The target is a YpiF family protein from Domibacillus.

Target sequence: MNWNGKDAALVEQQKNYIDTVLIPLVPLDFGTEFRQSAEQYEFIGLLADFLERQFKGRVVVTPPYAYVSEMAGNAALWSERARSAAFKHVFFLTADSMWRTRENELGGSVILVPSVPLGDMEESVKHSLISHQAKQLIQTVVEKWQDNIE

Starting binder sequence: MDRKIKELFKERAVLIAIELEEDGKSMTFFFAVDGDEDNPIEIEIPLDKNGSGYDDVLRQAAREAYKIIKKQ

Computed backbone of the complex, before any changes:
């Protein structure tokens, strides 16, 4: 489910089944790390799009939480608000390696993916790379849900 | 029955995709059997807006998938 009016209507209709929020978590830099921050945004956006399509009907993908360094921990406000709205699961999708040791600050599960510079790649090459990496994330997402089939 | 279903989904079957139908009234579950991601078992479960939520429809889908796999 995407963050738009059409999908929001479906989420409200089926509140009991759409129980997961996926928050793209990306650094925002206007200076020396401008290109790196833009590349992470693009990469994480394409992965989030794949995961939305794969799990449409359980997952709502939010707009990205884009942070300057000192505001990174404020992403926890998004997880707090999502849980207060009865979303059972909050996943953060990021390529920023600083989150490897900071998951406990967020109030949600971190899915950390190594960043890949997409740069000047042809669109078909980007799609192929994203499909390959995203398929590896399917099992990670399913495992984080800890579903009980009993 | 539930023990047999749990054992099947431990050994042979895994959830790989979920699709909310376009009208929002049913959810389709996709289970890969024995690593065959190209030919998943597809189970469509109707959604009741007053229903008990995702876990209930997942269990229904798992039971229907078990019946199909057992006949194979």
């Amino acid at each position: 489910m995407n963050w738009n009016g059409k999908d929001a209507a479906l989420v409200e209709q089926q509140k009991n089944y759409i129980d997961t929020v996926l928050i793209p978590l990306v650094p925002l830099d206007f200076g020396t790390e401008f290109r790196q921050s833009a590349e992470q945004y693009e990469f994480i956006g394409l992965l989030a799009d794949f995961l939305e399509r794969q799990f449409k009907g359980r997952v709502v993908v939010t707009p990205p939480y884009a942070y300057v360094s000192e505001m990174a921990g404020n992403a926890a406000l998004w997880s707090e608000r999502a849980r207060s709205a009865a979303f059972k699961h909050v996943f953060f999708l990021t390529a920023d390696s600083m989150w490897r040791t900071r998951e406990n600050e967020l109030g949600g599960s971190v899915i950390l993916v190594p960043s890949v510079p997409l740069g000047d790649m042809e669109e078909s090459v980007k799609h192929s790379l994203i499909s390959h990496q995203a398929k590896q994330l399917i099992q990670t997402v399913v495992e984080k849900w800890q579903d009980n089939i009993e | 029955m539930d023990r047999k279903i749990k054992e099947l989904f431990k050994e042979r079957a895994v959830l790989i995709a979920i699709e909310l139908e376009e009208d929002g009234k049913s959810m389709t579950f996709f289970f890969a059997v024995d690593g065959d991601e190209d030919n998943p078992i597809e189970i469509e479960i109707p959604l009741d807006k007053n229903g008990s939520g995702y876990d209930d429809v997942l269990r229904q889908a798992a039971r229907e998938a078990y019946k199909i796999i057992k006949k194979q």

All structures and effects on binding described here are computed, so they are plausible estimates rather than measurements.

## Trial 1: p.Gly53Thr

When p.Gly53Thr is applied, contact with the target is predicted to strengthen. This loop position only grazes target Asn16 and Tyr17, before and after. The change shows next door: binder Ser52 takes over from Gly51 in hydrogen bonding to Asn16, and also bonds to and packs against Tyr17. Threonine, less flexible than glycine, may settle the loop in this arrangement. The variant becomes the baseline.

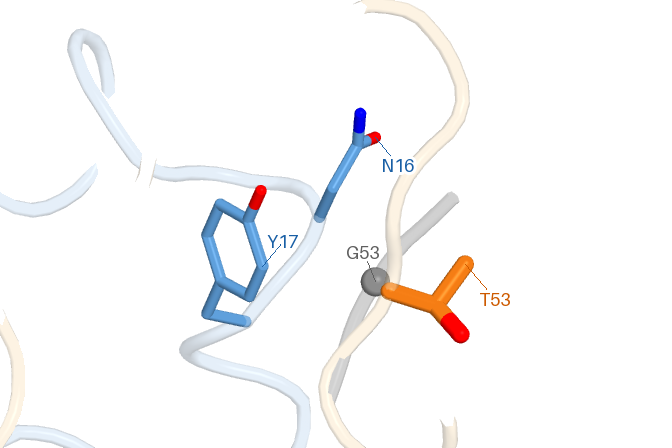
p.Gly53Thr beside target Asn16 and Tyr17, with the old side chain in gray, the new one in orange and target residues in blue. Dashes in these pictures mark polar contacts in a single prediction; the description keeps to bonds found in a majority of the models.

## Trial 2: p.Leu47Lys

In terms of predicted binding, p.Leu47Lys is a large step backward from the baseline. The loop leucine rests against target Gln14 and Tyr17, whereas with lysine the binder cannot be placed reliably. A flexible, charged side chain is probably a poor substitute for a compact nonpolar one against the tyrosine ring. Leu47 stays.

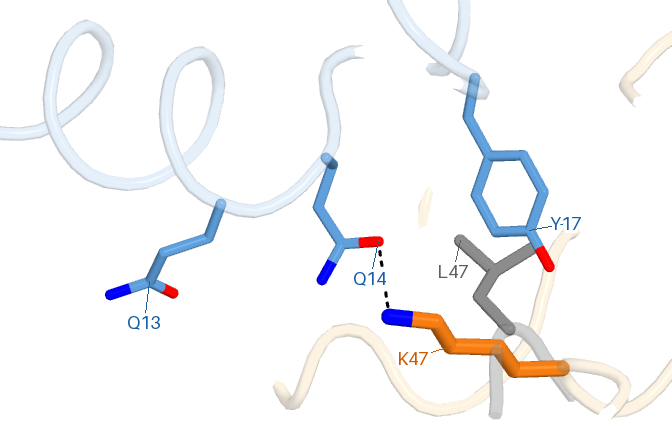
p.Leu47Lys with target Gln13, Gln14 and Tyr17.

## Trial 3: p.Glu22Asp

Predicted affinity for the p.Glu22Asp variant stays about the same. The loop glutamate brushes target Leu10, and the shorter aspartate brushes Leu10 and Lys56. Neither acid makes a firm contact, which may be why length matters little. The baseline is unchanged.

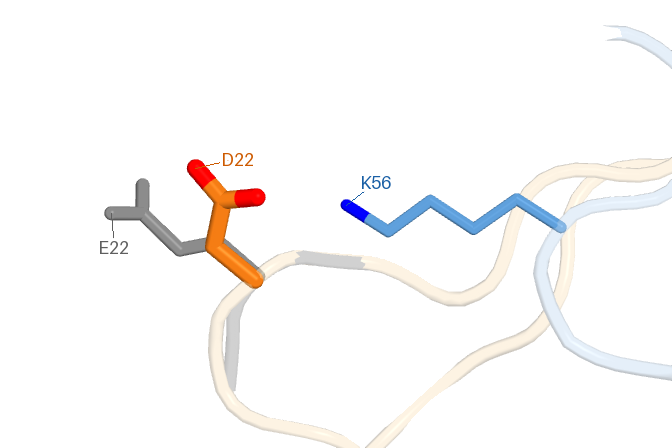
p.Glu22Asp near target Lys56.

## Trial 4: p.Met27Ile

With p.Met27Ile, modelled binding should persist essentially unchanged. In the second strand, methionine packs against target Gly57, while the branched isoleucine leans on Tyr17 instead. Binder Ser52 shifts its backbone hydrogen bond from target Asn16 to Tyr17, binder Tyr54 loses its backbone pairing with Asn16, and binder Asp55 loses a salt bridge to target Lys88. The rearrangement appears to balance out, and Met27 is retained.

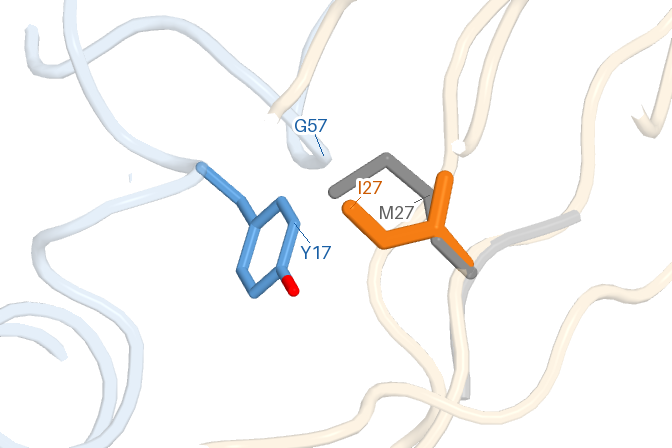
p.Met27Ile with target Tyr17 and Gly57.

## Trial 5: p.Phe9His

For computed binding, p.Phe9His is a step backward. Phenylalanine in the first helix packs against target Ile149, but the smaller, more polar histidine finds no lasting partner. Binder Val14 and Leu15 gain contacts with target Gln139, while binder Ser52 and Tyr54 lose their bonds to target Asn16. The cost may lie in this wider shift as much as in the lost nonpolar contact. The baseline keeps Phe9.

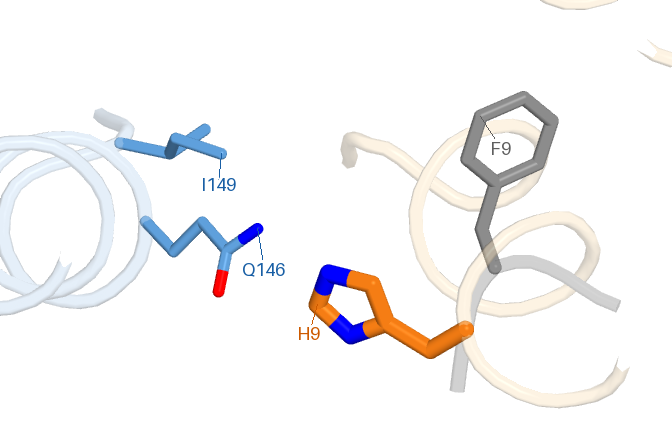
p.Phe9His with target Gln146 and Ile149.

## Trial 6: p.Ile18Ser

Predicted affinity for the p.Ile18Ser variant holds roughly level. This first-strand residue pairs its backbone with target Gln54 and Lys56, and serine preserves that pairing while giving up isoleucine's packing against Phe55, Arg58 and Trp145. A few other contacts lapse, but binder Leu15 now packs on target Phe55 and binder Asp55 forms a salt bridge with target Arg58. A bulky nonpolar side chain seems dispensable here. The replacement is not carried forward.

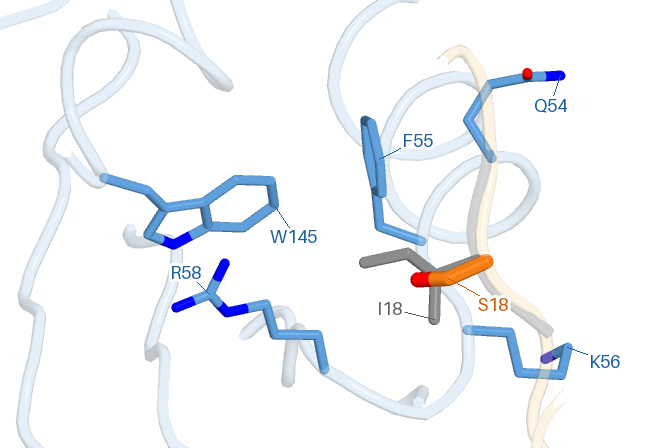
p.Ile18Ser with target Gln54, Phe55, Lys56, Arg58 and Trp145.

## Trial 7: p.Tyr54Trp

When p.Tyr54Trp is applied, the hold on the target is expected to weaken. Both aromatics pack from the second helix against target Tyr17 and Arg58, but tryptophan loses tyrosine's hydrogen bond to Arg58 and its backbone pairing with Asn16. Farther away, binder Phe9 leaves target Ile149 and binder Ile16 stops bonding to target Gln54. The larger ring, which lacks a hydroxyl, may unseat the binder despite some new contacts with Tyr17. Tyr54 stays.

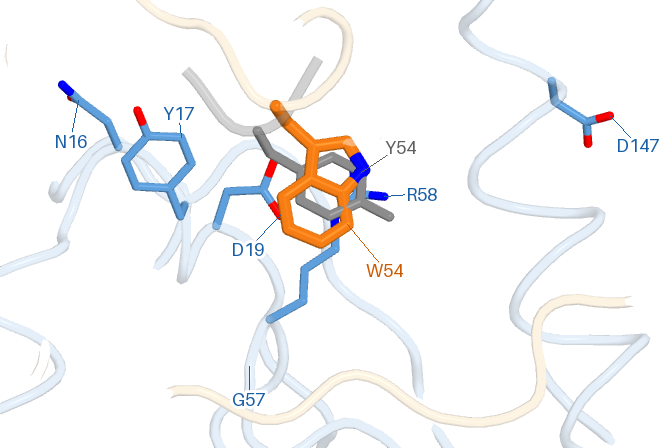
p.Tyr54Trp among target Asn16, Tyr17, Asp19, Gly57, Arg58 and Asp147.

## Trial 8: p.Leu47Arg

In terms of predicted binding, p.Leu47Arg falls far below the baseline. As with lysine, leucine's fit against target Gln14 and Tyr17 gives way to a complex with no dependable arrangement. Together these trials suggest that long, positively charged side chains do not suit this spot. Leucine is kept.

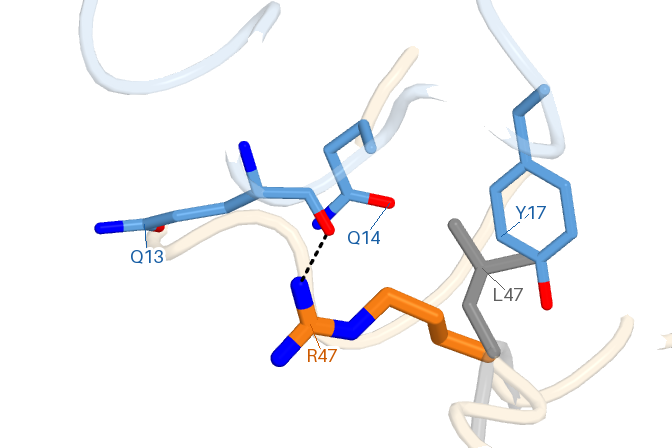
p.Leu47Arg with target Gln13, Gln14 and Tyr17.

## Trial 9: p.Leu20Phe

Predicted affinity for the p.Leu20Phe variant goes down. Leucine, in the first strand, packs against target Met1 and Gly57 and pairs its backbone with Lys56. Phenylalanine additionally reaches Leu10 and Gln14, but the backbone pairing disappears, as does binder Leu47's contact with Gln14. The ring probably needs more room than the site offers, so it gains surface at the expense of strand geometry. The baseline stands.

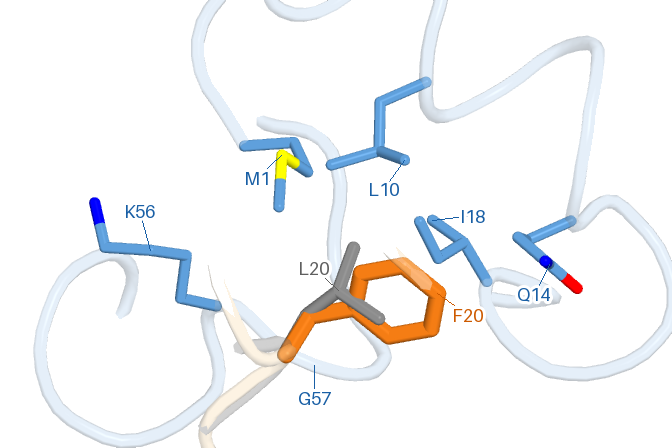
p.Leu20Phe among target Met1, Leu10, Gln14, Ile18, Lys56 and Gly57.

## Trial 10: p.Ile18Asn

With p.Ile18Asn, the modelled interaction should strengthen. Asparagine keeps the strand pairing with target Gln54 and Lys56 and still packs against Phe55, though no longer against Arg58 or Trp145. Its amide adds hydrogen bonds to the backbone of Phe55 and Lys56. Serine, which made no such side-chain bonds, was neutral, so the gain likely comes from a polar group long enough to reach the target's main chain. This variant is the new baseline.

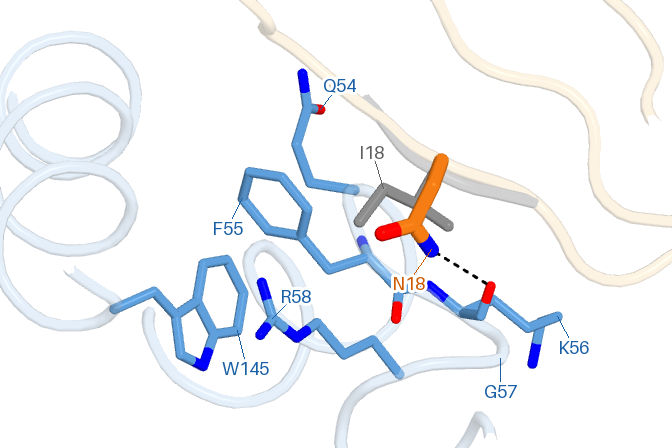
p.Ile18Asn with target Gln54, Phe55, Lys56, Gly57, Arg58 and Trp145.

## Trial 11: p.Glu37Asp

For computed binding, p.Glu37Asp is neither a clear gain nor a clear loss. The loop glutamate only skims target Lys135, and aspartate makes no persistent contact. Such a marginal encounter presumably contributes little, even between opposite charges. Glu37 remains.

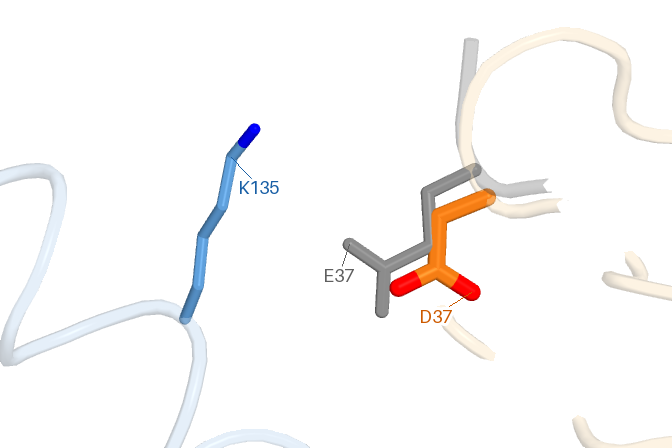
p.Glu37Asp near target Lys135.

## Trial 12: p.Glu19Tyr/p.Met27Ile/p.Asp48Lys/p.Ser52Lys

Predicted affinity for the p.Glu19Tyr/p.Met27Ile/p.Asp48Lys/p.Ser52Lys variant drops. On the strands, binder Tyr19 packs against target Lys56, which glutamate only grazed, while Ile27 loosens the contact with target Gly57. In the loop, binder Lys48 retains the backbone bond to target Tyr17, but Lys52 loses serine's bonds to Asn16 and Tyr17. Binder Asp55 also ends up near the like-charged target Asp19.

A looser, more positive loop is a plausible cause, but no single replacement can be blamed. Only p.Met27Ile has been tried alone, with little effect on an earlier baseline. None of the set is adopted.

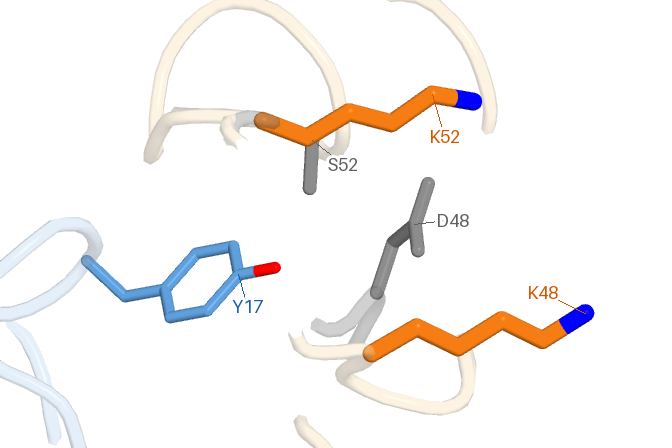
p.Asp48Lys/p.Ser52Lys beside target Tyr17.

## Trial 13: p.Asp48Pro

When p.Asp48Pro is applied, binding is expected to remain much as it is. This loop residue bonds to target Tyr17 through its backbone, and proline preserves that bond, so the acidic side chain appears unnecessary. Binder Ser52 loses its hydrogen bond to Tyr17 without evident cost. The baseline keeps Asp48.

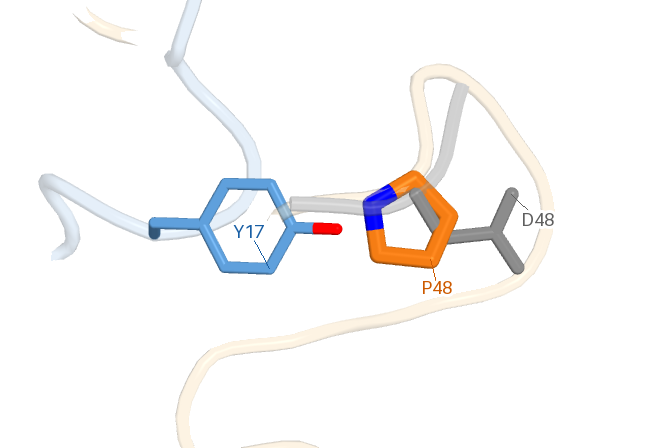
p.Asp48Pro beside target Tyr17.

## Trial 14: p.Thr28Phe

In terms of predicted binding, p.Thr28Phe is about even with the baseline. Neither side chain at this second-strand position stays in touch with the target, so the added ring has nothing there to engage. Binder Asp23 gains a backbone bond to target Gln13 and binder Asp55 approaches target Asp19, with no apparent net effect. Thr28 is retained.

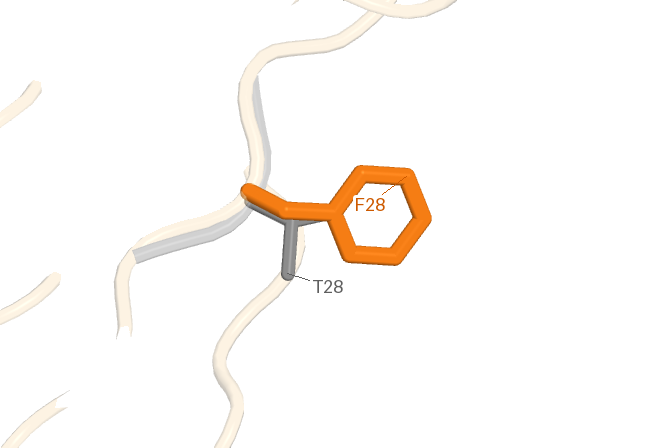
p.Thr28Phe, with no target residue close enough to be drawn.

## Trial 15: p.Lys4Glu/p.Lys49Asn/p.Lys67Glu/p.Lys70Glu

Predicted affinity for the p.Lys4Glu/p.Lys49Asn/p.Lys67Glu/p.Lys70Glu variant goes up. In the loop, Lys49 has no stable partner, whereas Asn49 hydrogen bonds to target Gln14 and, through its backbone, to Tyr17. The helical positions 4, 67 and 70 make no steady target contact with either side chain. The first helix nevertheless changes partners: binder Asp2 and Lys6 engage target Gln146, while Lys6 leaves target Glu150 and Phe9 leaves target Ile149.

The new loop bonds could explain the gain, but so could the helix contacts or the much more negative overall charge, and no variant separates them. The whole set enters the baseline.

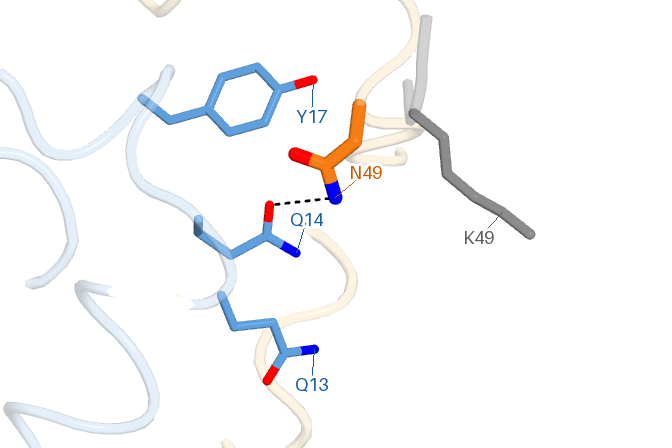
p.Lys49Asn with target Gln13, Gln14 and Tyr17.

## Trial 16: p.Gly24Trp

With p.Gly24Trp, contact with the target is predicted to weaken. The loop glycine makes a backbone hydrogen bond to target Gln14, which tryptophan trades for packing against Met1 and Leu10. Binder Leu20 loses its own contact with Met1, binder Asp2 and Lys6 let go of target Gln146, and binder Asp55 comes near target Asp19. The large ring probably displaces more than it contributes. Gly24 stays.

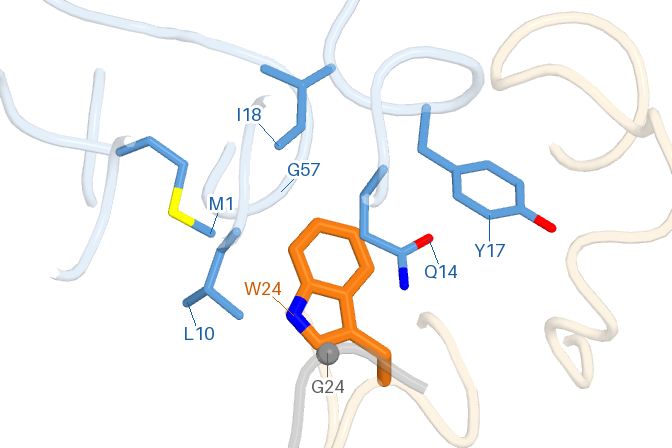
p.Gly24Trp among target Met1, Leu10, Gln14, Tyr17, Ile18 and Gly57.

## What the predictions favor

The best design is the baseline from trial 15, carrying p.Lys4Glu/p.Ile18Asn/p.Lys49Asn/p.Gly53Thr/p.Lys67Glu/p.Lys70Glu. It is predicted to bind far better than the starting design, and its interface is modelled with confidence.

Final binder sequence: MDREIKELFKERAVLIANELEEDGKSMTFFFAVDGDEDNPIEIEIPLDNNGSTYDDVLRQAAREAYEIIEKQ

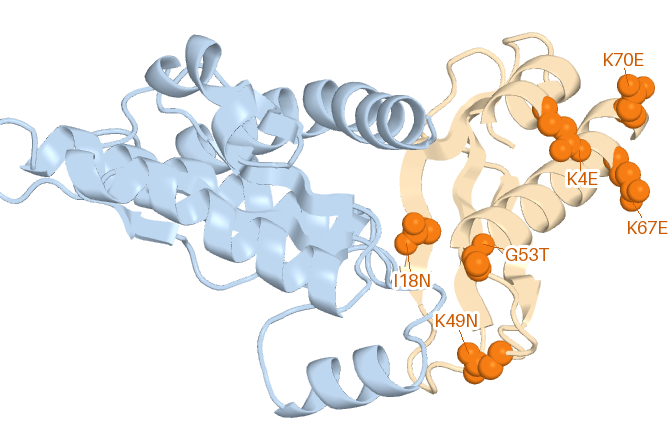
The final complex, with the target in pale blue, the binder in pale orange and side chains that differ from the start as orange spheres.

The predictions favor a binder strand, residues 16 to 20, paired along target Gln54 to Gly57. Asparagine is preferred at binder position 18, where it also bonds to the target's backbone. Leucine suits position 20 better than phenylalanine, and either methionine or isoleucine serves at 27.

The other main anchor is the target loop from Gln14 to Tyr17. Here the models favor nonpolar leucine at binder position 47, glycine at 24, and threonine over glycine at 53. Small polar residues supply hydrogen bonds at 49 and 52, although Asn49 and Ser52 are never varied in isolation. Binder Tyr54 and Val57 pack against target Tyr17, with tyrosine preferred to tryptophan at 54, and binder Asp55 forms salt bridges with target Arg58 and Lys88.

The predictions argue most strongly against lysine or arginine at binder position 47. They also discourage larger rings at 20, 24 and 54, where backbone hydrogen bonds are lost, and histidine at 9, even though Phe9's contact with target Ile149 is absent from the final model. The replacements tried alone at binder positions 22, 28, 37 and 48 make little predicted difference.